Engineer: How does a nanobody cover a helical patch of hydrophobic side chains while satisfying the charged groups around it? The target is the two-component-system connector protein YcgZ from Enterobacterales.

Target sequence: MRQDGFPPDRQAGLSGCFSRVTHPRQTEILGAIAMEILRQDRKITRINVCLKLIARLDAAGDEADAGHLRELIGMLFRK

Starting nanobody: QWQLVESGGGLVQAGGSLRLSCTASGFTLRGNAAGWYRQTAGNEREWVAAISPKGELFYADSVKGRFTISRDNAKNTVYLQMNSLKPEDTAVYYCAAVRRDPSLGGSYLDYWGQGTPVTVSS

Predicted complex (target, then binder):
């Protein structure tokens, strides 16, 4: 990362965001994002997860993956 | 070398409008995801709006219908038009963009602005 630190973030609502995720593919997507964030030495936050989901949206390999990504994104933007 | 610079923040009366700008240098915003988020003092940070690599738009429910995100590829700039502003919109607004780096196994690298404060007085 080229800029000074990440903005401060409070994690309230992140567990409530994804508490209803049960589809295995969505769990795999979130797991990959989580590992990517951690490898970049960052905290797993709503902001960091949202940004990674949106970036993947148009690179999704099939319509099912795009659908999973849209559902996950919707969970973050709706609270 | 890669930077995002926000501008356009300030003090505005409730019901007013502001347009925030986020200009990238060192990389192009075309074909990359970008967005705006905000943080209020002592509170949770939230995404406000985002634009996907191909231009699909996303908005938080709290700003839908009032805020518009757009991208001007010729100026390498992402905008947030904020209308019908409310005191609860008072925050520091940050711009972010994500670039996929094929040389890092396709990893997604994010870039952040320094933030531009917006105060909406009642």
């Amino acid at each position: 990362m080229r800029q000074d630190g990440f903005p401060p973030d409070r994690q309230a609502g992140l567990s409530g965001c994804f508490s209803r995720v049960t589809h295995p593919r969505q769990t795999e997507i979130l797991g990959a994002i989580a590992m990517e964030i951690l490898r970049q030495d960052r905290k797993i936050t709503r902001i960091n997860v949202c940004l990674k989901l949106i970036a993947r949206l148009d690179a999704a390999g099939d319509e099912a993956d795009a659908g999973h990504l849209r559902e996950l994104i919707g969970m973050l933007f709706r609270k | 070398q890669w930077q995002l610079v926000e501008s356009g923040g300030g003090l505005v009366q409730a019901g007013g409008s502001l347009r925030l700008s986020c200009t990238a240098s060192g990389f192009t915003l075309r074909g990359n995801a970008a967005g705006w988020y905000r943080q209020t003092a002592g509170n949770e940070r939230e995404w406000v709006a985002a634009i996907s690599p191909k231009g699909e738009l996303f908005y938080a429910d709290s700003v839908k219908g009032r805020f518009t995100i757009s991208r001007d590829n010729a100026k390498n700039t992402v905008y947030l038009q904020m209308n019908s502003l409310k005191p609860e919109d008072t925050a520091v607004y940050y711009c972010a963009a994500v670039r996929r780096d094929p040389s890092l196994g396709g990893s997604y690298l994010d870039y952040w602005g320094q933030g531009t404060p917006v105060t909406v007085s009642s």

Analyst: The structures and binding effects are all computational predictions, with no experimental measurement behind them. Numbering runs sequentially along each chain and follows no antibody scheme. Each step mutates the incumbent, the best binder so far.

Engineer: Might p.Ser52Trp, in CDR2, be expected to bind more poorly?

Analyst: Yes, far poorer binding is expected. Binder Ser52 hydrogen-bonds to target Asp58, and with tryptophan the complex cannot be modelled reliably. The site probably suits a small polar group.

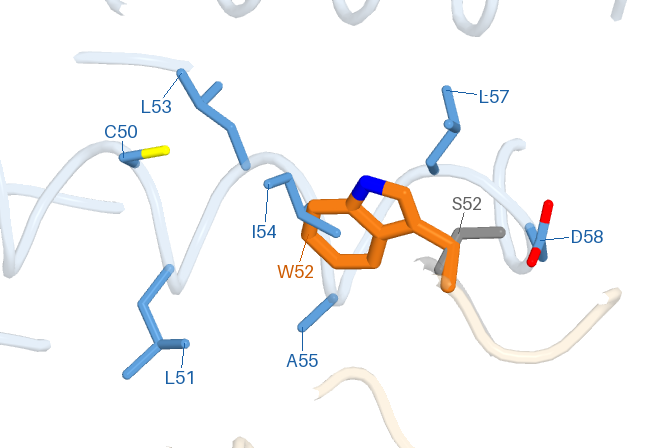
p.Ser52Trp overlaid on the incumbent's pose near target Ile54, Leu57 and Asp58, with the old side chain gray, the new orange and target residues blue. In every panel, a dashed line is a polar contact in that particular model; the text counts only contacts that most of the models share.

Engineer: How is binding affected by p.Ala33Phe in CDR1, p.Phe58Met in CDR2 and p.Asp110Trp in CDR3?

Analyst: Very negatively, by prediction. In the incumbent, Ala33 rests against target Ile54 and Ala55, Phe58 covers target Leu57, Ile73 and Phe77, and Asp110 pairs with target Arg42 and Lys52. The variant has no dependable pose, and this step cannot apportion blame.

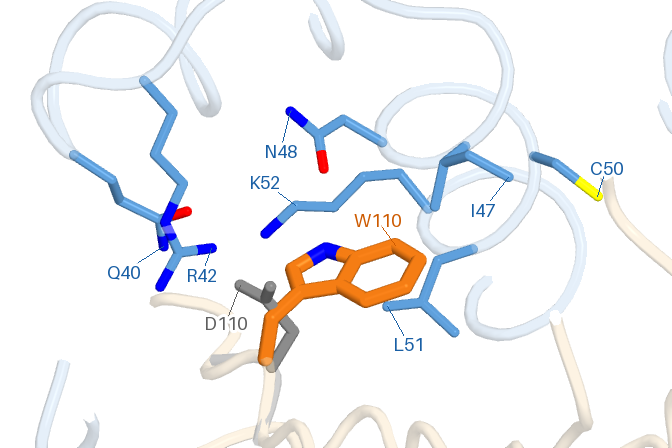
p.Asp110Trp overlaid on the incumbent's pose near target Arg42 and Lys52.

Engineer: Is p.Lys54Tyr in CDR2, with p.Val98Met and p.Tyr108Gln in CDR3, an upgrade or a downgrade?

Analyst: A large predicted downgrade. Binder Lys54 contacts target Asp58, Val98 meets target Leu51 and Ala55, and Tyr108 lies against target Glu36, Ala55 and Arg56. With all three replaced, the binder's placement is too uncertain to show what fails.

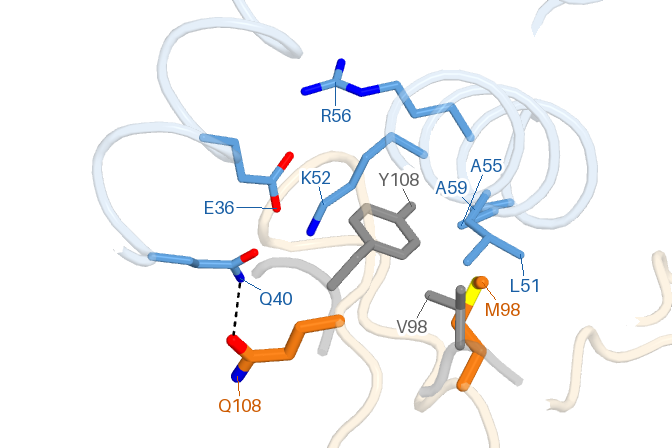
p.Tyr108Gln and p.Val98Met near target Glu36, Leu51 and Ala55.

Engineer: Is it correct to say that p.Ser52Ile outperforms the incumbent?

Analyst: No, the prediction is that it probably underperforms. Isoleucine touches target Leu57 and Asp58 but gives up serine's hydrogen bond. As with tryptophan, nonpolar bulk seems a poor trade for the hydroxyl.

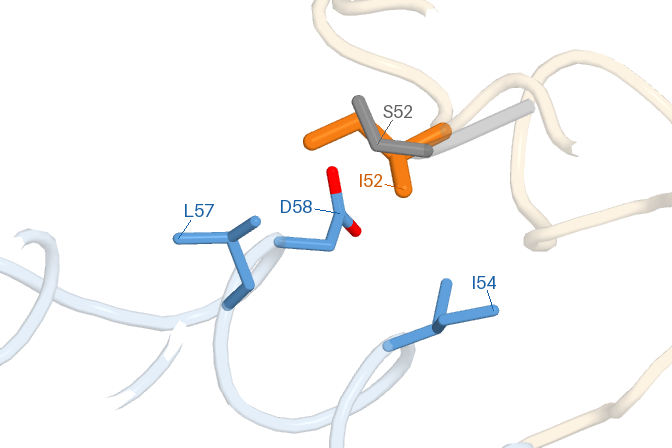
p.Ser52Ile beside target Ile54, Leu57 and Asp58.

Engineer: What's the binding outcome of p.Leu109Val, in CDR3?

Analyst: A predicted improvement, making this the incumbent. Leucine only grazes target Gln40 and Lys52, and valine makes no lasting contact. Binder Glu56 gains packing against target Arg70, but the contacts don't clearly explain the benefit.

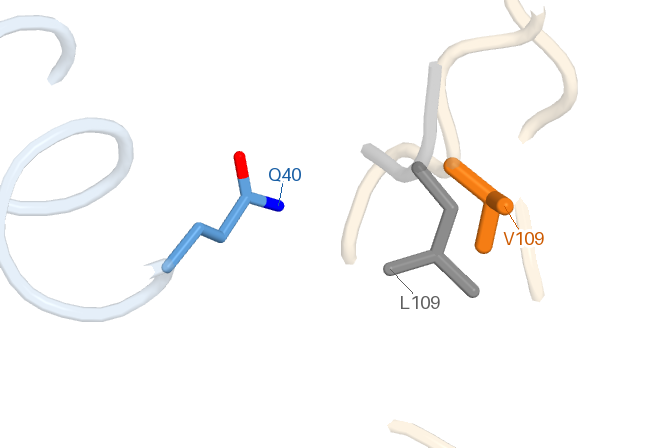
p.Leu109Val near target Gln40.

Engineer: Say p.Arg100Val goes into CDR3. Gain, loss or no real change?

Analyst: No real change is expected, so the incumbent stays. Arginine merely brushes target Ala59 and valine has no persistent partner, so little seems to be at stake.

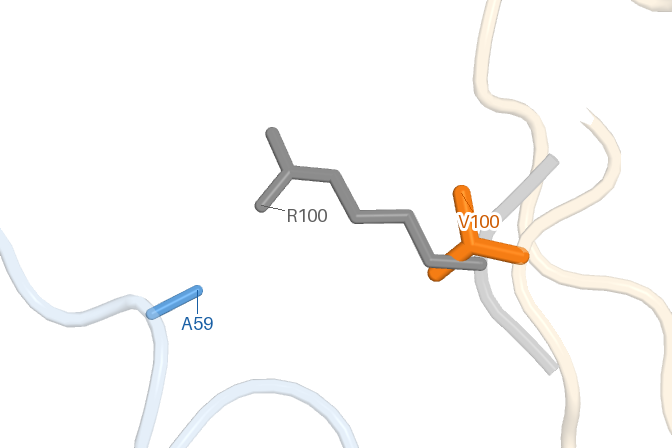
p.Arg100Val near target Ala59.

Engineer: Might p.Asp110Tyr be expected to bind more poorly?

Analyst: No, predicted binding is similar, and aspartate stays. Its salt bridge to target Arg42 gives way to packing against target Arg42, Asn48, Leu51 and Lys52, plus a hydrogen bond to the Asn48 backbone. These may roughly offset the lost charge pair.

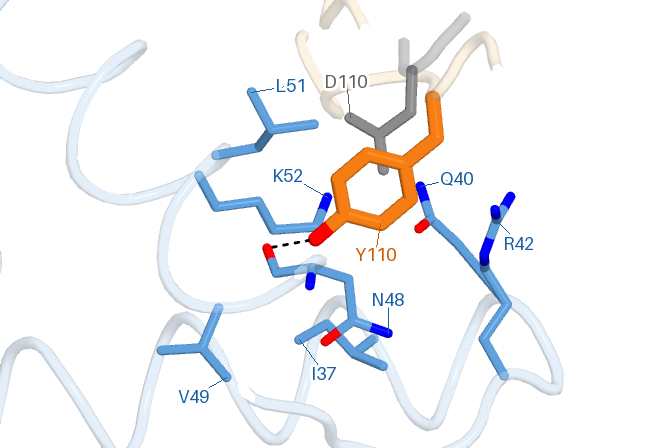
p.Asp110Tyr among target Arg42, Asn48, Leu51 and Lys52.

Engineer: How is binding affected by p.Ala33Phe alone?

Analyst: The computed effect is strongly negative. Alanine's methyl fits against target Ile54 and Ala55, whereas phenylalanine yields no trustworthy pose, probably for lack of room. This mutation could suffice to explain the earlier triple that includes it.

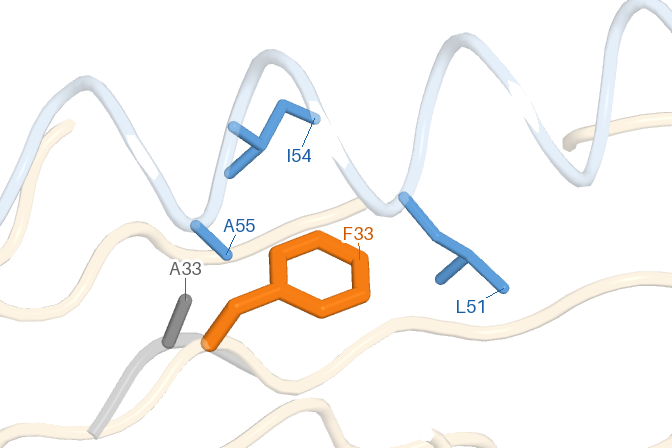
p.Ala33Phe facing target Leu51, Ile54 and Ala55.

Engineer: Are p.Lys54Arg, p.Tyr108Trp and p.Asp110Gln together an upgrade or a downgrade?

Analyst: A predicted downgrade. Binder Arg54 adds a salt bridge to target Asp58, but Trp108 loses tyrosine's contact with target Ala55, and Gln110 trades the bridge to target Arg42 for packing against target Leu51. Binder framework Trp47 also loses hold of target Ile47 and Leu51. No single mutation can be blamed.

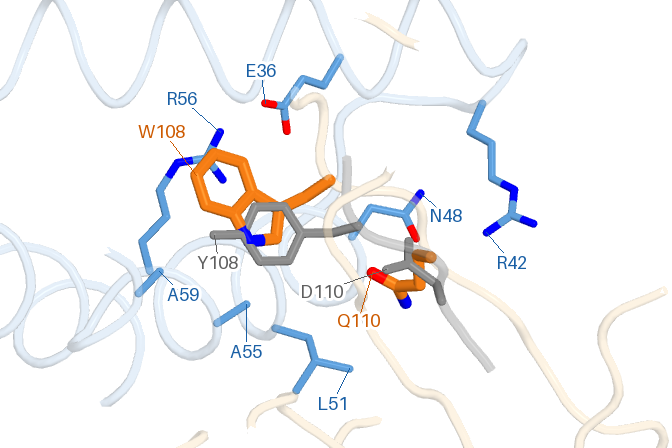
p.Tyr108Trp and p.Asp110Gln near target Glu36, Arg42, Leu51 and Arg56.

Engineer: Is it correct to say that p.Pro53His, in CDR2, outperforms the incumbent?

Analyst: Yes, it is predicted to, and it is carried forward. Histidine keeps the packing against target Asp58 and adds a backbone hydrogen bond to it, plausibly because it has the amide hydrogen that proline lacks. The binder also shifts, with its Trp47 bonding to the backbone of target Arg46 and its Phe58 reaching target Ile54.

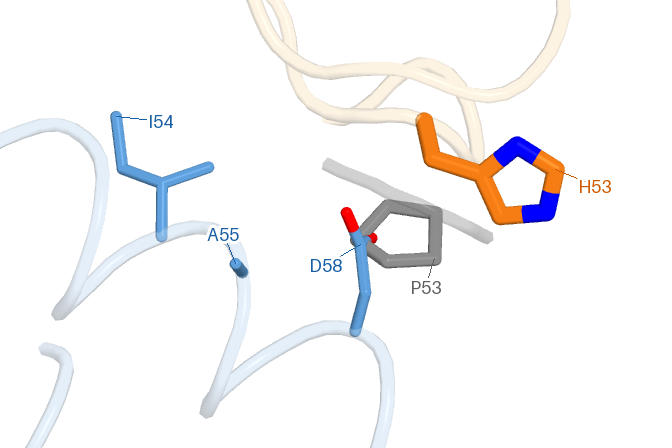
p.Pro53His beside target Ile54, Ala55 and Asp58.

Engineer: What's the binding outcome of p.Ser52Glu, p.Lys54Gly and p.Phe58Glu, all in CDR2?

Analyst: A large predicted reduction, with no reliable pose. Binder Ser52 and Lys54 both hydrogen-bond to target Asp58 in the incumbent, while its Phe58 covers a hydrophobic patch. One new carboxylate could repel that aspartate and the other be costly to bury, though the effects aren't separated.

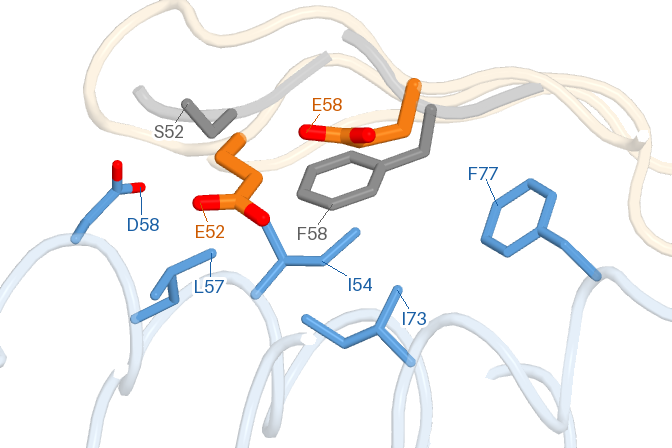
p.Phe58Glu and p.Ser52Glu overlaid on the incumbent's pose near target Asp58, Ile73 and Phe77.

Engineer: Say p.Phe58Pro goes in. Gain, loss or no real change?

Analyst: A large expected loss. Phenylalanine spans target Ile54, Leu57, Ile73 and Phe77, and proline holds none of them. The binder moves, and its Trp47 loses packing against target Ile47 and Leu51. Both the missing aromatic ring and proline's backbone constraint may matter.

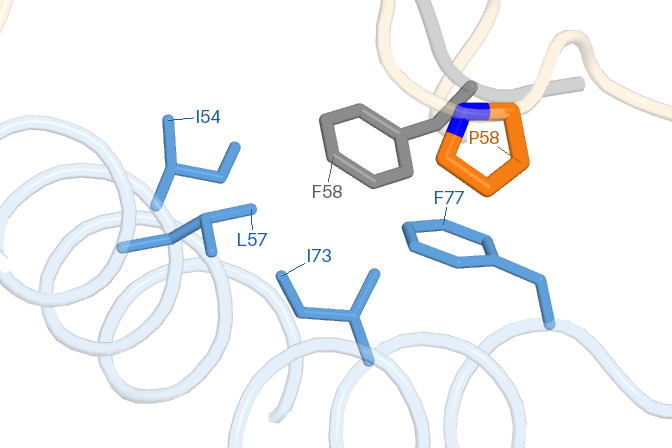
p.Phe58Pro opposite target Ile54, Leu57, Ile73 and Phe77.

Engineer: Might p.Val109Trp be expected to bind more poorly?

Analyst: Yes, poorer binding is expected. In the incumbent's current pose, valine lies against target Ile47, Asn48 and Leu51. Tryptophan meets target Arg2, Gln40 and Arg42 instead, apparently exchanging a compact, largely hydrophobic fit for more polar neighbours.

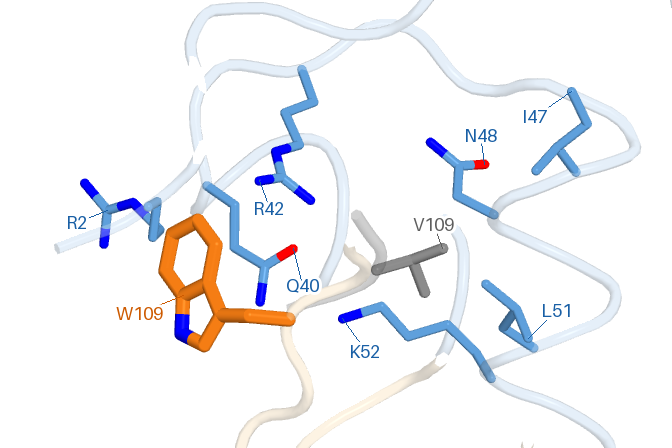
p.Val109Trp with target Arg2, Gln40, Arg42, Ile47 and Leu51.

Engineer: How is binding affected by p.Ala33Arg and p.Ala34Gly in CDR1, with p.Tyr111Leu in CDR3?

Analyst: Very negatively, as modelled. Binder Arg33 forms a salt bridge with target Asp58, but the pose moves. Gly34 loses a faint contact with target Leu51, and Leu111 loses tyrosine's packing against target Phe6 and Ile47. Crowding at binder position 33 would fit the phenylalanine result, but isn't isolated here.

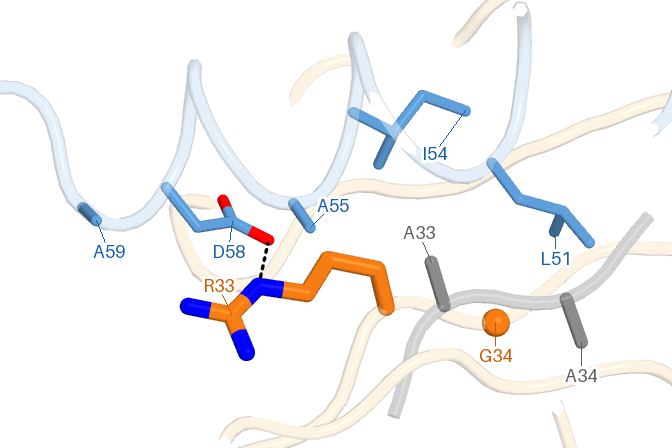
p.Ala33Arg and p.Ala34Gly near target Leu51, Ile54 and Asp58.

Engineer: Are p.His53Gly, p.Asp110Thr and p.Tyr111Asn together an upgrade or a downgrade?

Analyst: A predicted upgrade, and all three join the incumbent. Binder Gly53 keeps the backbone bond to target Asp58 without a side chain. Asp110 has no stable partner by now, while Thr110 skims target Arg42, Leu51 and Lys52. Binder Asn111 gives up target Phe6 and Ile47. In the framework, Trp112 gains target Ile47 and Asn48, and Glu44 pairs with target Lys79. The credit belongs to the set.

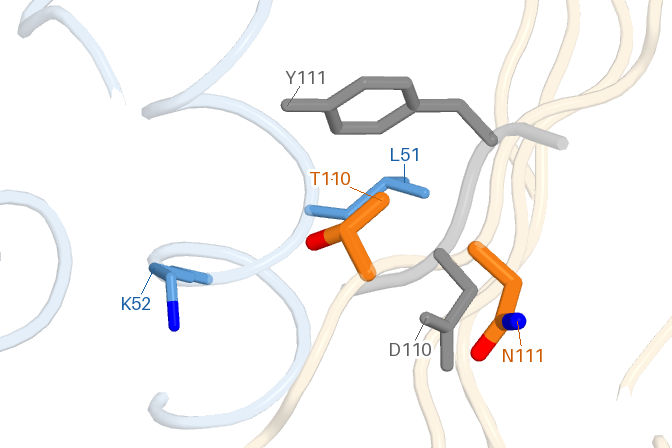
p.Tyr111Asn and p.Asp110Thr near target Leu51 and Lys52, with the old binder overlaid on the new pose.

Engineer: Is it correct to say that p.Ser107Tyr, in CDR3, outperforms the incumbent?

Analyst: No, predicted performance is on par, so serine stays. It hardly reaches target Glu36 and Gln40, whereas tyrosine meets target Ala55 and bonds through its backbone to target Gln40 and Lys52. However, binder Tyr108 loses its bond to Gln40, so contacts seem mostly redistributed.

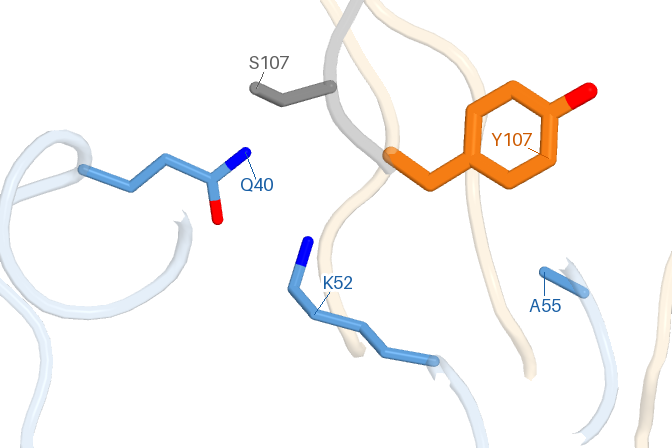
p.Ser107Tyr near target Gln40, Lys52 and Ala55, with the old binder overlaid on the new pose.

Engineer: What's the binding outcome of p.Glu56Arg in CDR2, with p.Ser107Glu and p.Tyr108Thr?

Analyst: No meaningful shift is predicted, and none is kept. Binder position 56 switches its salt bridge from target Arg70 to target Asp58, and Glu107 gains one with target Arg39. Each also sits near a like charge, target Arg70 and Glu36 respectively, which may cancel any benefit. Binder Thr108 keeps the backbone bonds to target Gln40 and Lys52.

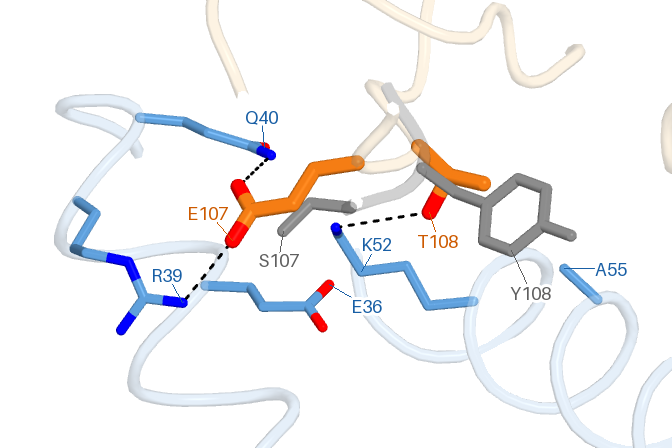
p.Tyr108Thr and p.Ser107Glu near target Glu36, Arg39, Gln40 and Lys52.

Engineer: Say p.Tyr108Phe goes in. Gain, loss or no real change?

Analyst: No real change is expected, so tyrosine stays. Both residues touch target Ala55 and bond through the backbone to target Gln40 and Lys52, suggesting that the hydroxyl is dispensable.

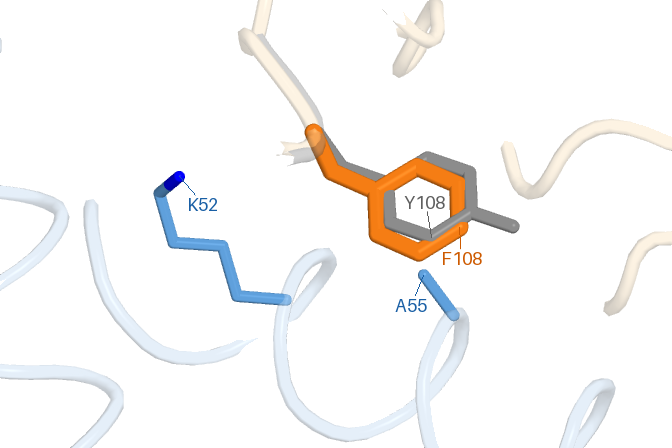
p.Tyr108Phe beside target Lys52 and Ala55.

Engineer: Which design comes out best overall?

Analyst: The one carrying p.Pro53Gly, p.Leu109Val, p.Asp110Thr and p.Tyr111Asn, which is predicted to bind far better than the start.

Its sequence: QWQLVESGGGLVQAGGSLRLSCTASGFTLRGNAAGWYRQTAGNEREWVAAISGKGELFYADSVKGRFTISRDNAKNTVYLQMNSLKPEDTAVYYCAAVRRDPSLGGSYVTNWGQGTPVTVSS

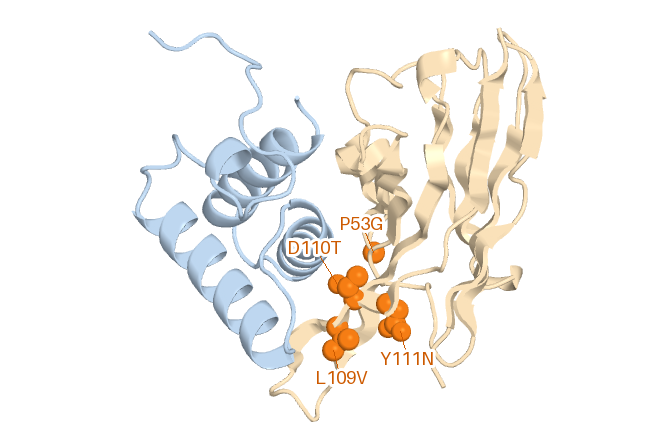
The whole final complex, with the target pale blue, the binder pale orange and side chains that differ from the start as orange spheres.

Engineer: What does this target want from a binder?

Analyst: The predictions favor hydrophobic cover at the centre: binder Trp47, Tyr37 and Trp112 around target Ile47, binder Val98 on target Leu51, and binder Phe58 over target Ile54, Ile73 and Phe77. Target Asp58 is best met by hydrogen bonds from binder Ser52 and the backbone at 53 and 54, which argues against proline at 53. Salt bridges to target Arg70 and Lys79 line the edge.

In CDR3, they favor compact valine at 109 and backbone bonds from 108 to target Gln40 and Lys52, while binder positions 100, 107 and 110 tolerate some variety. They disfavor bulk at binder positions 33, 52 and 109, and loss of the aromatic ring at 58.